# Designing a minibinder for a Caldisphaera SWIM-type domain-containing protein

The target is a SWIM-type domain-containing protein from Caldisphaera.

Target sequence: MLSNSKENQKIYEINENSFIEIPSSWSKRVNEIGLSNRFILISKYPELWVYMGKHGDHLILSSKGSPLYCSCKGFRMQIEKRTYKGCSHTYALKIAIKSNRFRDLSGKITISDLNKIIEEIMEMDYSSYLREILVKHEIS

Starting binder sequence: MVTLKDFKKTFKELMKFYKKMGLDKKLEKGEDKAEKALRTLILMVVYEITGDEKILKRIAKINKISEKKAKKIAKEFKKFREKLLKELEK

In silico complex, binder last:
């Protein structure tokens, strides 16, 4: 079911008292990503996340659970086109946080670990080191 | 609650900051402006977290600026980010 002639924001209920606002055309994808358990918190101060995607890992910066930007190509394209809608990953992070569908490595990794993860993602769009850390810790 | 309108404002303010610092002027022909801006913004967050001077060197190299200027910009980014966070808490 399509909305009227312009894309409308849609308030999406996660639970009885939690709502987010997303572009209506993205709601299915956003929900899938948000519940995928692919978000890893790697720092709390400030909040920095990795989304472990099938087509590449992305870094997401947030503040008090509110995403500010994402390193993915879709987000980058919105900057170039000055549309500023965000990307599915930034909206999905809100769902992941409110649904507690994420893994928390903040405080469990060293500064050296953090730097290596970020370097790998920025250079190769993938961090094998992050996956090694997740296996070693199992509980995170 | 963060709305789509607030997210668009946050985005625009982040890119305004990048331009205000003069970083968009150092692009080589063929460089992806948005990718360079995102890499720079992320690295400034990493520097804030780690204090690692290697991160400052990367910020400086990517943007073709001195490490001293990169450090000043990273400090200004922290102030900017804190102000933006205060606006989002409404």
């Amino acid at each position: 079911m399509l909305s009227n002639s312009k894309e409308n924001q849609k308030i999406y209920e996660i639970n009885e008292n939690s709502f987010i606002e997303i572009p209506s055309s993205w709601s299915k994808r956003v929900n899938e990503i948000g519940l995928s358990n692919r978000f890893i918190l790697i720092s709390k101060y400030p909040e920095l996340w990795v989304y472990m995607g099938k087509h590449g890992d992305h870094l997401i910066l947030s503040s008090k659970g509110s995403p500010l930007y994402c390193s993915c190509k879709g987000f980058r394209m919105q900057i170039e086109k000055r549309t500023y809608k965000g990307c599915s990953h930034t909206y999905a992070l809100k769902i992941a946080i409110k649904s507690n569908r994420f893994r928390d490595l903040s405080g469990k990794i060293t500064i050296s670990d953090l730097n290596k993860i970020i370097e790998e993602i920025m250079e190769m769009d993938y961090s094998s080191y992050l996956r090694e850390i997740l296996v070693k810790h199992e509980i995170s | 609650m963060v709305t789509l309108k607030d997210f668009k404002k946050t985005f625009k303010e982040l890119m305004k900051f990048y331009k205000k610092m003069g970083l968009d002027k150092k692009l080589e022909k063929g460089e992806d402006k948005a990718e360079k801006a995102l890499r720079t913004l992320i690295l400034m967050v990493v520097y804030e977290i780690t204090g690692d001077e290697k991160i400052l060197k990367r910020i400086a190299k990517i943007n073709k600026i001195s490490e001293k200027k990169a450090k000043k910009i990273a400090k200004e980014f922290k102030k900017f980010r804190e102000k933006l966070l205060k606006e989002l808490e409404k």

Every structure and binding effect described here is a computer prediction, not a measurement.

## Helix 4 and the binder's N-terminal end

Round 1 introduces R81Y in the binder's helix 4, and predicted affinity increases sharply. The arginine touches only target Pro46, whereas the tyrosine also reaches target Leu68. Binder Leu41 and Ile42 also gain contact with target Leu61. An aromatic ring probably suits this nonpolar patch better than a flexible, charged side chain. This design becomes the parent sequence, on which further mutations are made.

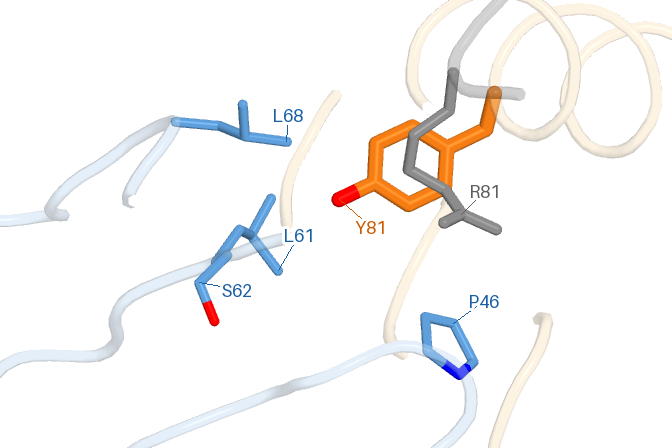
R81Y is shown with the old side chain in gray, the new one in orange and target residues Pro46, Leu61, Ser62 and Leu68 in blue. Here and below, any dashes link polar atoms that lie close in one sampled model; the text goes by what most predictions agree on, which may be fewer bonds.

Round 2 tries T3S in the binder's N-terminal loop and leaves predicted affinity essentially unchanged. Neither residue makes lasting contact with the target, so the lost methyl group seems to matter little. The parent sequence keeps threonine.

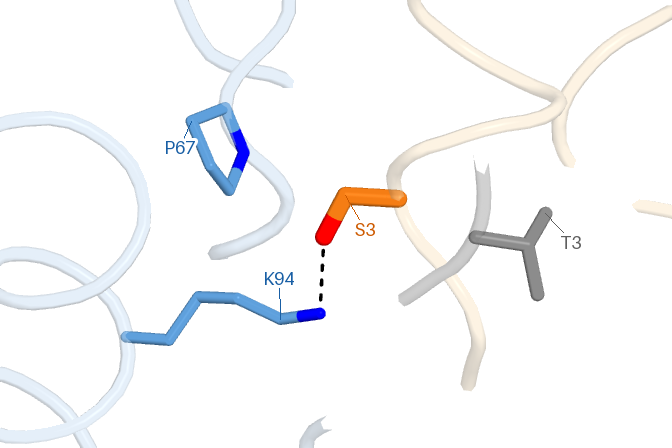
T3S is shown with target Pro67 and Lys94.

With F7Y in helix 1, round 3 performs about as well as the parent sequence in silico. Both rings lie against target Leu68, Phe75 and the loop from Tyr84 to Gly86. Tyrosine turns a packing contact with target Thr90 into a hydrogen bond, which may only repay the cost of taking its hydroxyl out of water. Phenylalanine stays.

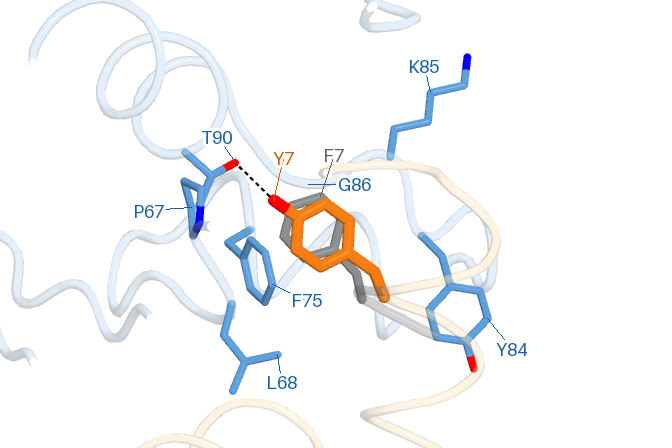
F7Y is shown with target Leu68, Phe75, Tyr84, Lys85, Gly86 and Thr90.

## Helix 2 and the edges of the interface

Round 4 combines M21S+D32L+E89K, giving a much poorer predicted binder. Binder position 21 has no stable target contact before or after. Leucine in the loop at position 32 gives up a salt bridge to target Arg76, though it also removes a negative charge near target Glu80. In helix 4, E89K breaks a salt bridge to target Lys64 and substitutes a like charge. The lost charge pairs are a plausible cause, but the three effects cannot be separated, and none of the mutations is kept.

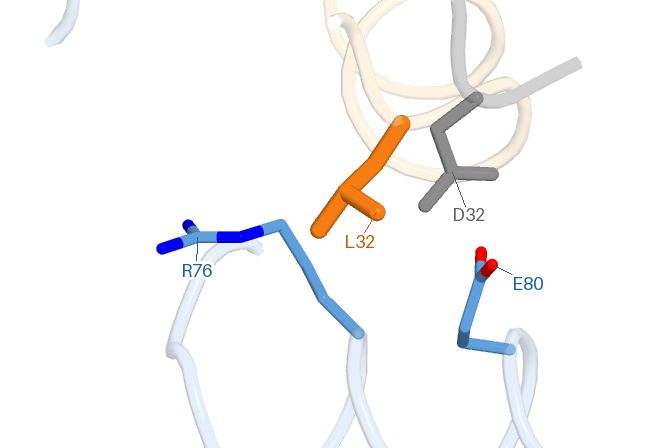
D32L is shown with target Arg76 and Glu80.

In round 5, T50V in helix 2 makes predicted affinity much lower. Binder Thr50 rests against target Ile111 and Asn115, and valine keeps both contacts while adding Leu114. The contacts do not explain the drop. The two side chains are nearly the same shape, so the threonine hydroxyl may matter, and it is retained.

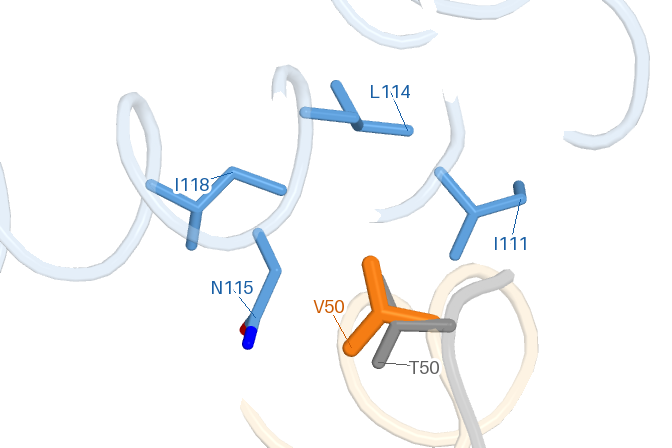
T50V is shown with target Ile111, Leu114, Asn115 and Ile118.

Round 6 brings F7L+V46K+Y81V, which underperforms badly in silico. The binder cannot be placed reliably on the target, so only the old contacts offer clues. The mutations remove the aromatic rings at binder positions 7 and 81 and put a charge where binder Val46 meets nonpolar target Ile118. Any of these could be damaging, and all are discarded.

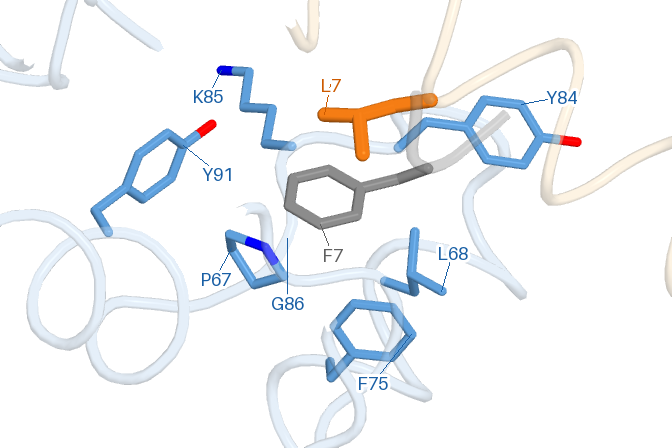
F7L, laid onto the parent sequence's pose, is shown with target Leu68, Phe75, Tyr84, Lys85, Gly86 and Tyr91.

Round 7 makes I55V in helix 3, with no appreciable change in predicted affinity. Binder Ile55 only grazes target Asn115, and the shorter valine has no persistent contact. Such a marginal contact apparently contributes little. The parent sequence is unchanged.

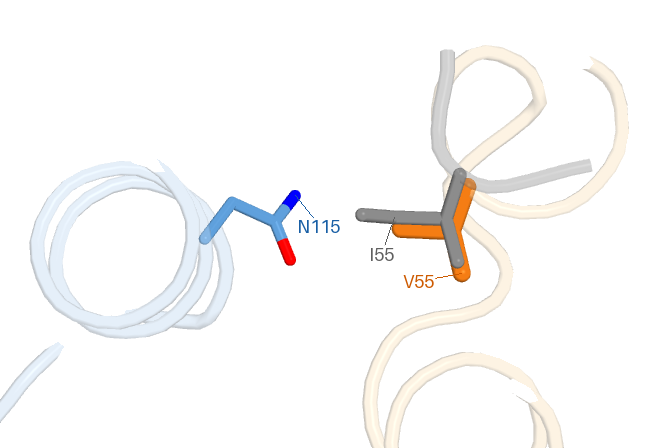
I55V is shown with target Asn115.

For M1T+D32L+E35N in round 8, predicted affinity again holds level. Binder position 1 trades contact with target Phe19 for glancing contacts with Ser66 and Lys94. Binder Leu32 loses the salt bridge to target Arg76, while Asn35 in helix 2 rests against that arginine as the glutamate did. D32L is tolerated in this company, which hints that M21S or E89K mattered more in round 4. The set is not adopted.

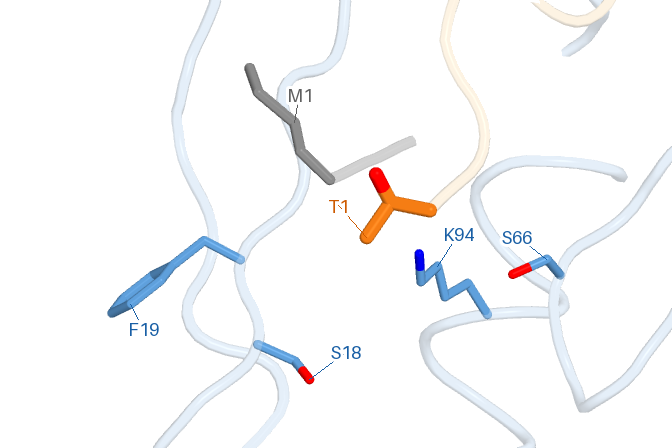
M1T is shown with target Ser18, Phe19, Ser66 and Lys94.

## The center of the interface and its neighbors

Round 9 places K33E+A37M+I42F in helix 2 and yields a better predicted binder. Position 33 stays clear of the target, while methionine at 37 reaches target Ile79, which alanine did not. Binder Ile42 touches target Leu59, Leu61 and Tyr69, and phenylalanine extends this to Leu48, Ile60, Cys70 and Ser71. Binder Thr10 also gains a backbone hydrogen bond with target Tyr69.

Fuller packing against the target's largely nonpolar strands and nearby helix is a reasonable explanation, although no single mutation can take the credit. All three join R81Y in the parent sequence.

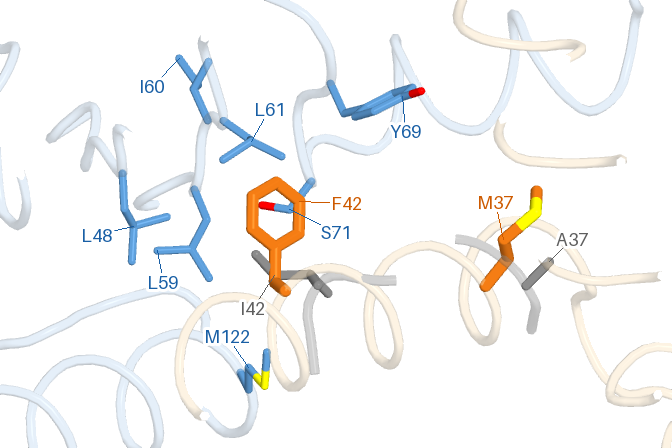
I42F and A37M are shown with target Leu48, Leu59, Ile60, Leu61, Tyr69, Ser71 and Met122.

Predicted affinity decreases in round 10, with F77Y in helix 4. Binder Phe77 just brushes target Leu61, whereas tyrosine forms a hydrogen bond to target Tyr69. However, binder Thr10 loses its hydrogen bond and packing with that same residue, and binder Phe7 loses target Leu68. The new bond may come at the expense of helix 1's fit, and Phe77 remains.

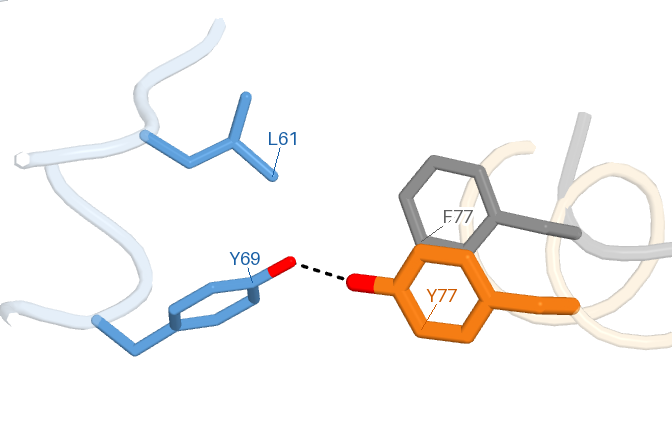
F77Y is shown with target Leu61 and Tyr69.

Round 11 tests E35F+T50K+Y81V, and predicted affinity is far lower. Binder Phe35 keeps contact with target Arg76 and adds Met122, while binder Lys50 brings a charge against nonpolar target Ile111. Binder Tyr81, in the current parent sequence, nestles among target Tyr45, Pro46, Leu61, Ser62, Ser63 and Leu68 and hydrogen bonds to the backbone of Glu47 and Ser62. Valine holds none of these contacts. That loss is a likely contributor, though round 5 shows that position 50 is sensitive too. The set is dropped.

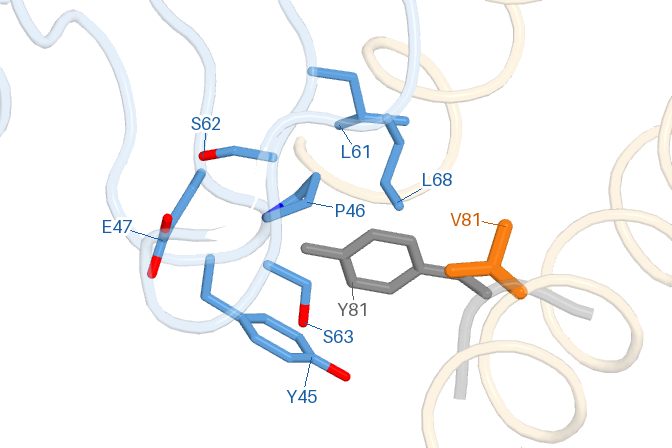
Y81V is shown with target Tyr45, Pro46, Glu47, Leu61, Ser62, Ser63 and Leu68.

E35K on its own, in round 12, is a poorer predicted binder than the parent sequence. Lysine lies against target Arg76 as glutamate does, but now two positive charges are neighbors. Binder Thr10 also loses its hold on target Tyr69. Since neutral asparagine was tolerated at position 35 in round 8, repulsion seems a likelier cause than the missing acid. Glu35 stays.

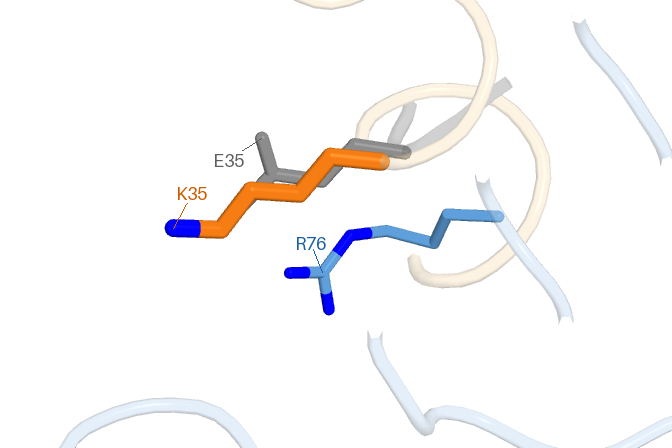
E35K is shown with target Arg76.

Round 13 joins L43F+E48Q+F80V, and predicted affinity decreases steeply. In helix 2, binder Phe43 extends the leucine's contact with target Met122 to Ile118 and Glu119, but binder Arg39 loses its hydrogen bond to the Met122 backbone. Binder Gln48 has only a faint version of the glutamate's contact with target Pro46, and Val80 in helix 4 loses a slight touch on target Tyr69. Crowding at 43 or a gap at 80 might disturb the fit, but neither is tested alone. None is carried forward.

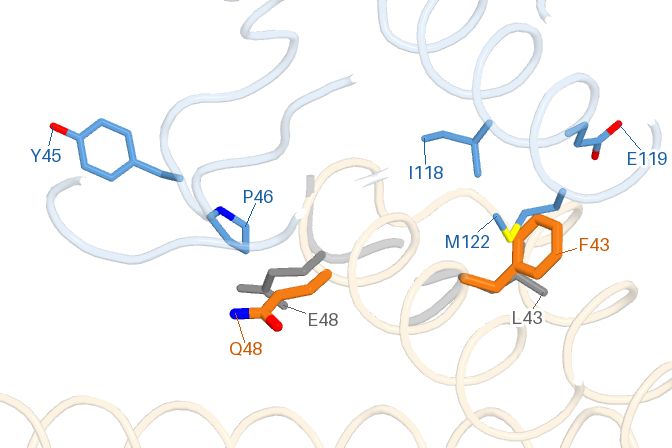
L43F and E48Q are shown with target Tyr45, Pro46, Ile118, Glu119 and Met122.

In round 14, E35K+F42Y+R58A underperforms by a wide margin in silico. Binder Lys35 again sits against target Arg76, and alanine at 58 removes helix 3's salt bridge to target Glu123. Binder Tyr42 hydrogen bonds to the backbone of target Leu59 and Tyr69 and touches Met122, but gives up the phenylalanine's packing with Ile60, Leu61 and Tyr69 through Ser71. The drop exceeds that of E35K alone, suggesting an added cost from F42Y, R58A or both. The parent sequence stands.

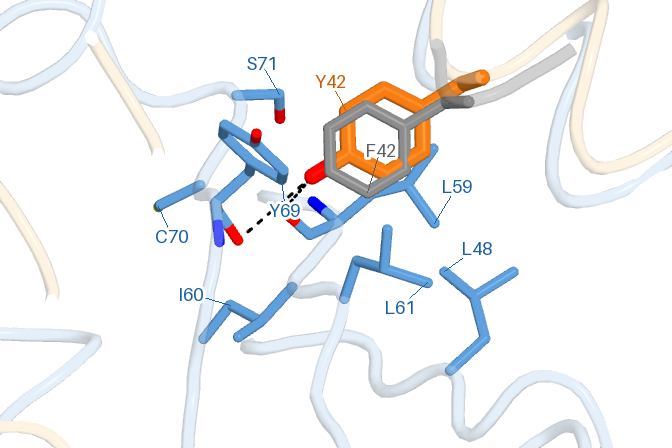
F42Y is shown with target Leu48, Leu59, Ile60, Leu61, Tyr69, Cys70 and Ser71.

## Helix 1, the loops and target Tyr69

Round 15 puts M15K into helix 1, and predicted affinity is about the same. Neither side chain engages the target consistently in this background, so the charge can presumably remain in water. Methionine is kept.

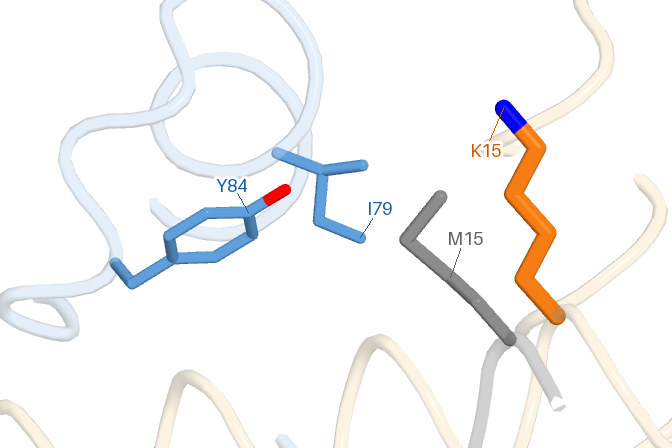
M15K is shown with target Ile79 and Tyr84.

Round 16 returns to T3S on the current parent sequence, and the two are comparable predicted binders. Binder Thr3 now skims target Phe19 and Glu21, and serine loses those contacts with no evident cost. Thr3 stays.

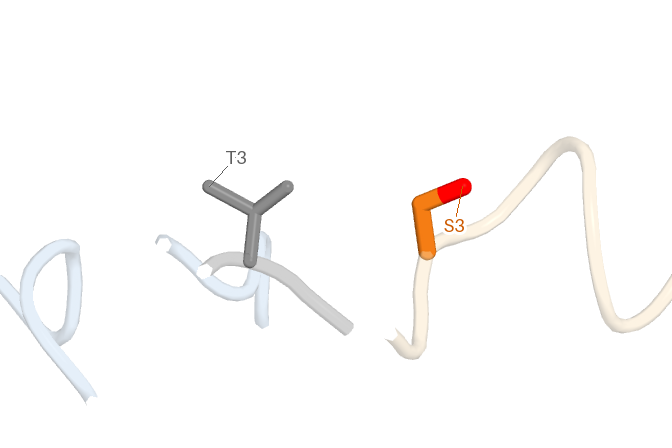
T3S is shown with the old binder laid onto the new pose and no target residue near enough to draw.

Round 17 changes the binder's loops with V2Y+L4R+D52Y, and predicted affinity is markedly lower. Binder Val2 and Leu4 make only fleeting contacts in the parent sequence. Their replacements engage more firmly, Tyr2 with target Leu68 and Arg4 with target Tyr84, Lys85 and the Thr83 backbone. Binder Tyr52 swaps the aspartate's hydrogen bond to target Asn115 for one to Glu119.

The binder also shifts on the target, and its Phe7 loses target Leu68, Thr90 and Tyr91. New contacts at the edges may be pulling a central side chain out of place. These mutations are set aside.

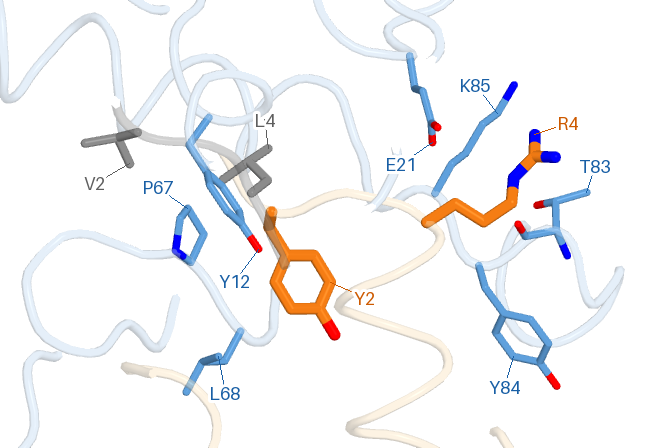
L4R and V2Y, with the old binder laid onto the new pose, are shown with target Glu21, Pro67, Leu68, Thr83, Tyr84 and Lys85.

L41M in helix 2 makes round 18 a far poorer predicted binder. Both side chains touch target Tyr69, so the local contact does not account for the result. Farther away, binder Tyr81 loses target Tyr45 and its hydrogen bond to the Glu47 backbone, and binder Val46 loses target Leu114. Branched leucine may brace this region better than flexible methionine, and it is retained.

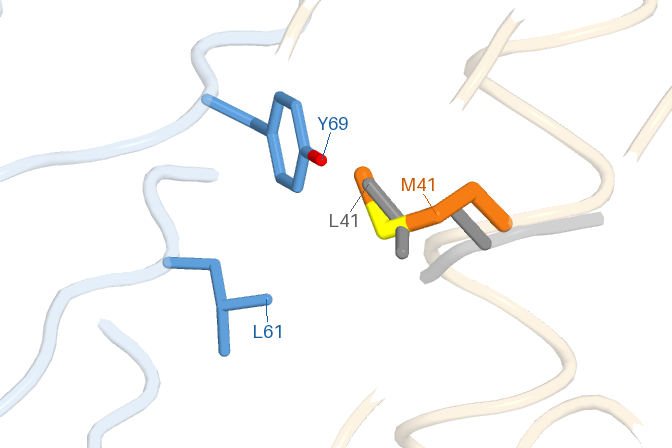
L41M is shown with target Leu61 and Tyr69.

Round 19 tries T10I in helix 1, which matches the parent sequence in silico. The backbone hydrogen bond and packing with target Tyr69 both survive, suggesting that the threonine hydroxyl is dispensable. Isoleucine gains target Leu68 while binder Phe7 loses it, perhaps an even exchange. Thr10 stays.

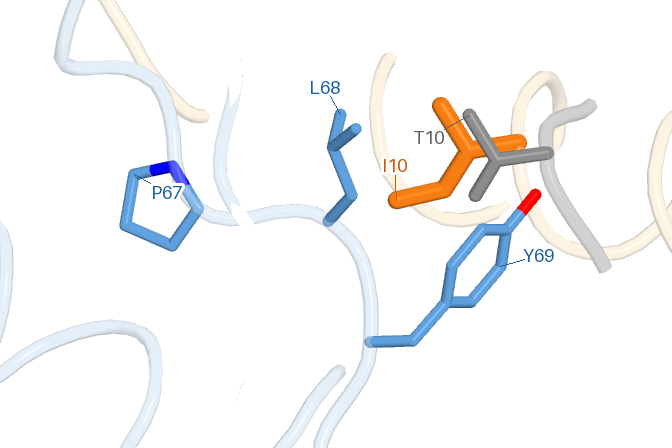
T10I is shown with target Pro67, Leu68 and Tyr69.

## The whole interface

The best design is the parent sequence from round 9, carrying K33E+A37M+I42F+R81Y. Its predicted affinity is far higher than the starting binder's, and its interface is modelled with confidence.

Final binder sequence: MVTLKDFKKTFKELMKFYKKMGLDKKLEKGEDEAEKMLRTLFLMVVYEITGDEKILKRIAKINKISEKKAKKIAKEFKKFYEKLLKELEK

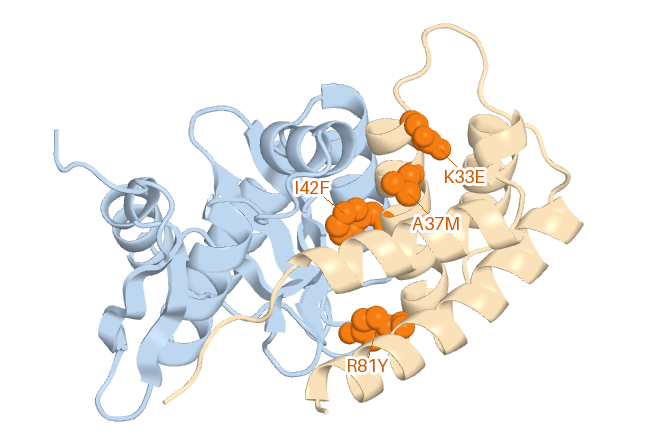
The final complex is shown with the target in pale blue, the binder in pale orange and the side chains that differ from the start as orange spheres.

The predictions favor a binder that covers the target's nonpolar surface with well-fitted aromatic rings. Tyrosine at binder position 81, near target Pro46 and Leu68, has the clearest support because it was introduced alone. Phenylalanine at 42 against target Leu59, Leu61 and Tyr69, and methionine at 37 against target Ile79, are supported as part of a group. At binder position 7, either phenylalanine or tyrosine suits the site around target Phe75.

Around these, the predictions favor keeping binder Leu41, Thr50 and Phe77, where even conservative mutations lower predicted affinity. Binder Val46 and Ile49 supply nonpolar packing near target Leu114. The salt bridges from binder Arg58 to target Glu123 and binder Glu89 to target Lys64 look worth preserving, though neither is tested alone. Binder positions 3, 10, 15 and 55 tolerate the mutations tried.

The predictions argue against a positive charge beside target Arg76 and, less directly, against shrinking the aromatic anchors or putting lysine against target Ile111 or Ile118. Above all, they disfavor buying a new hydrogen bond or edge contact at the price of the central packing.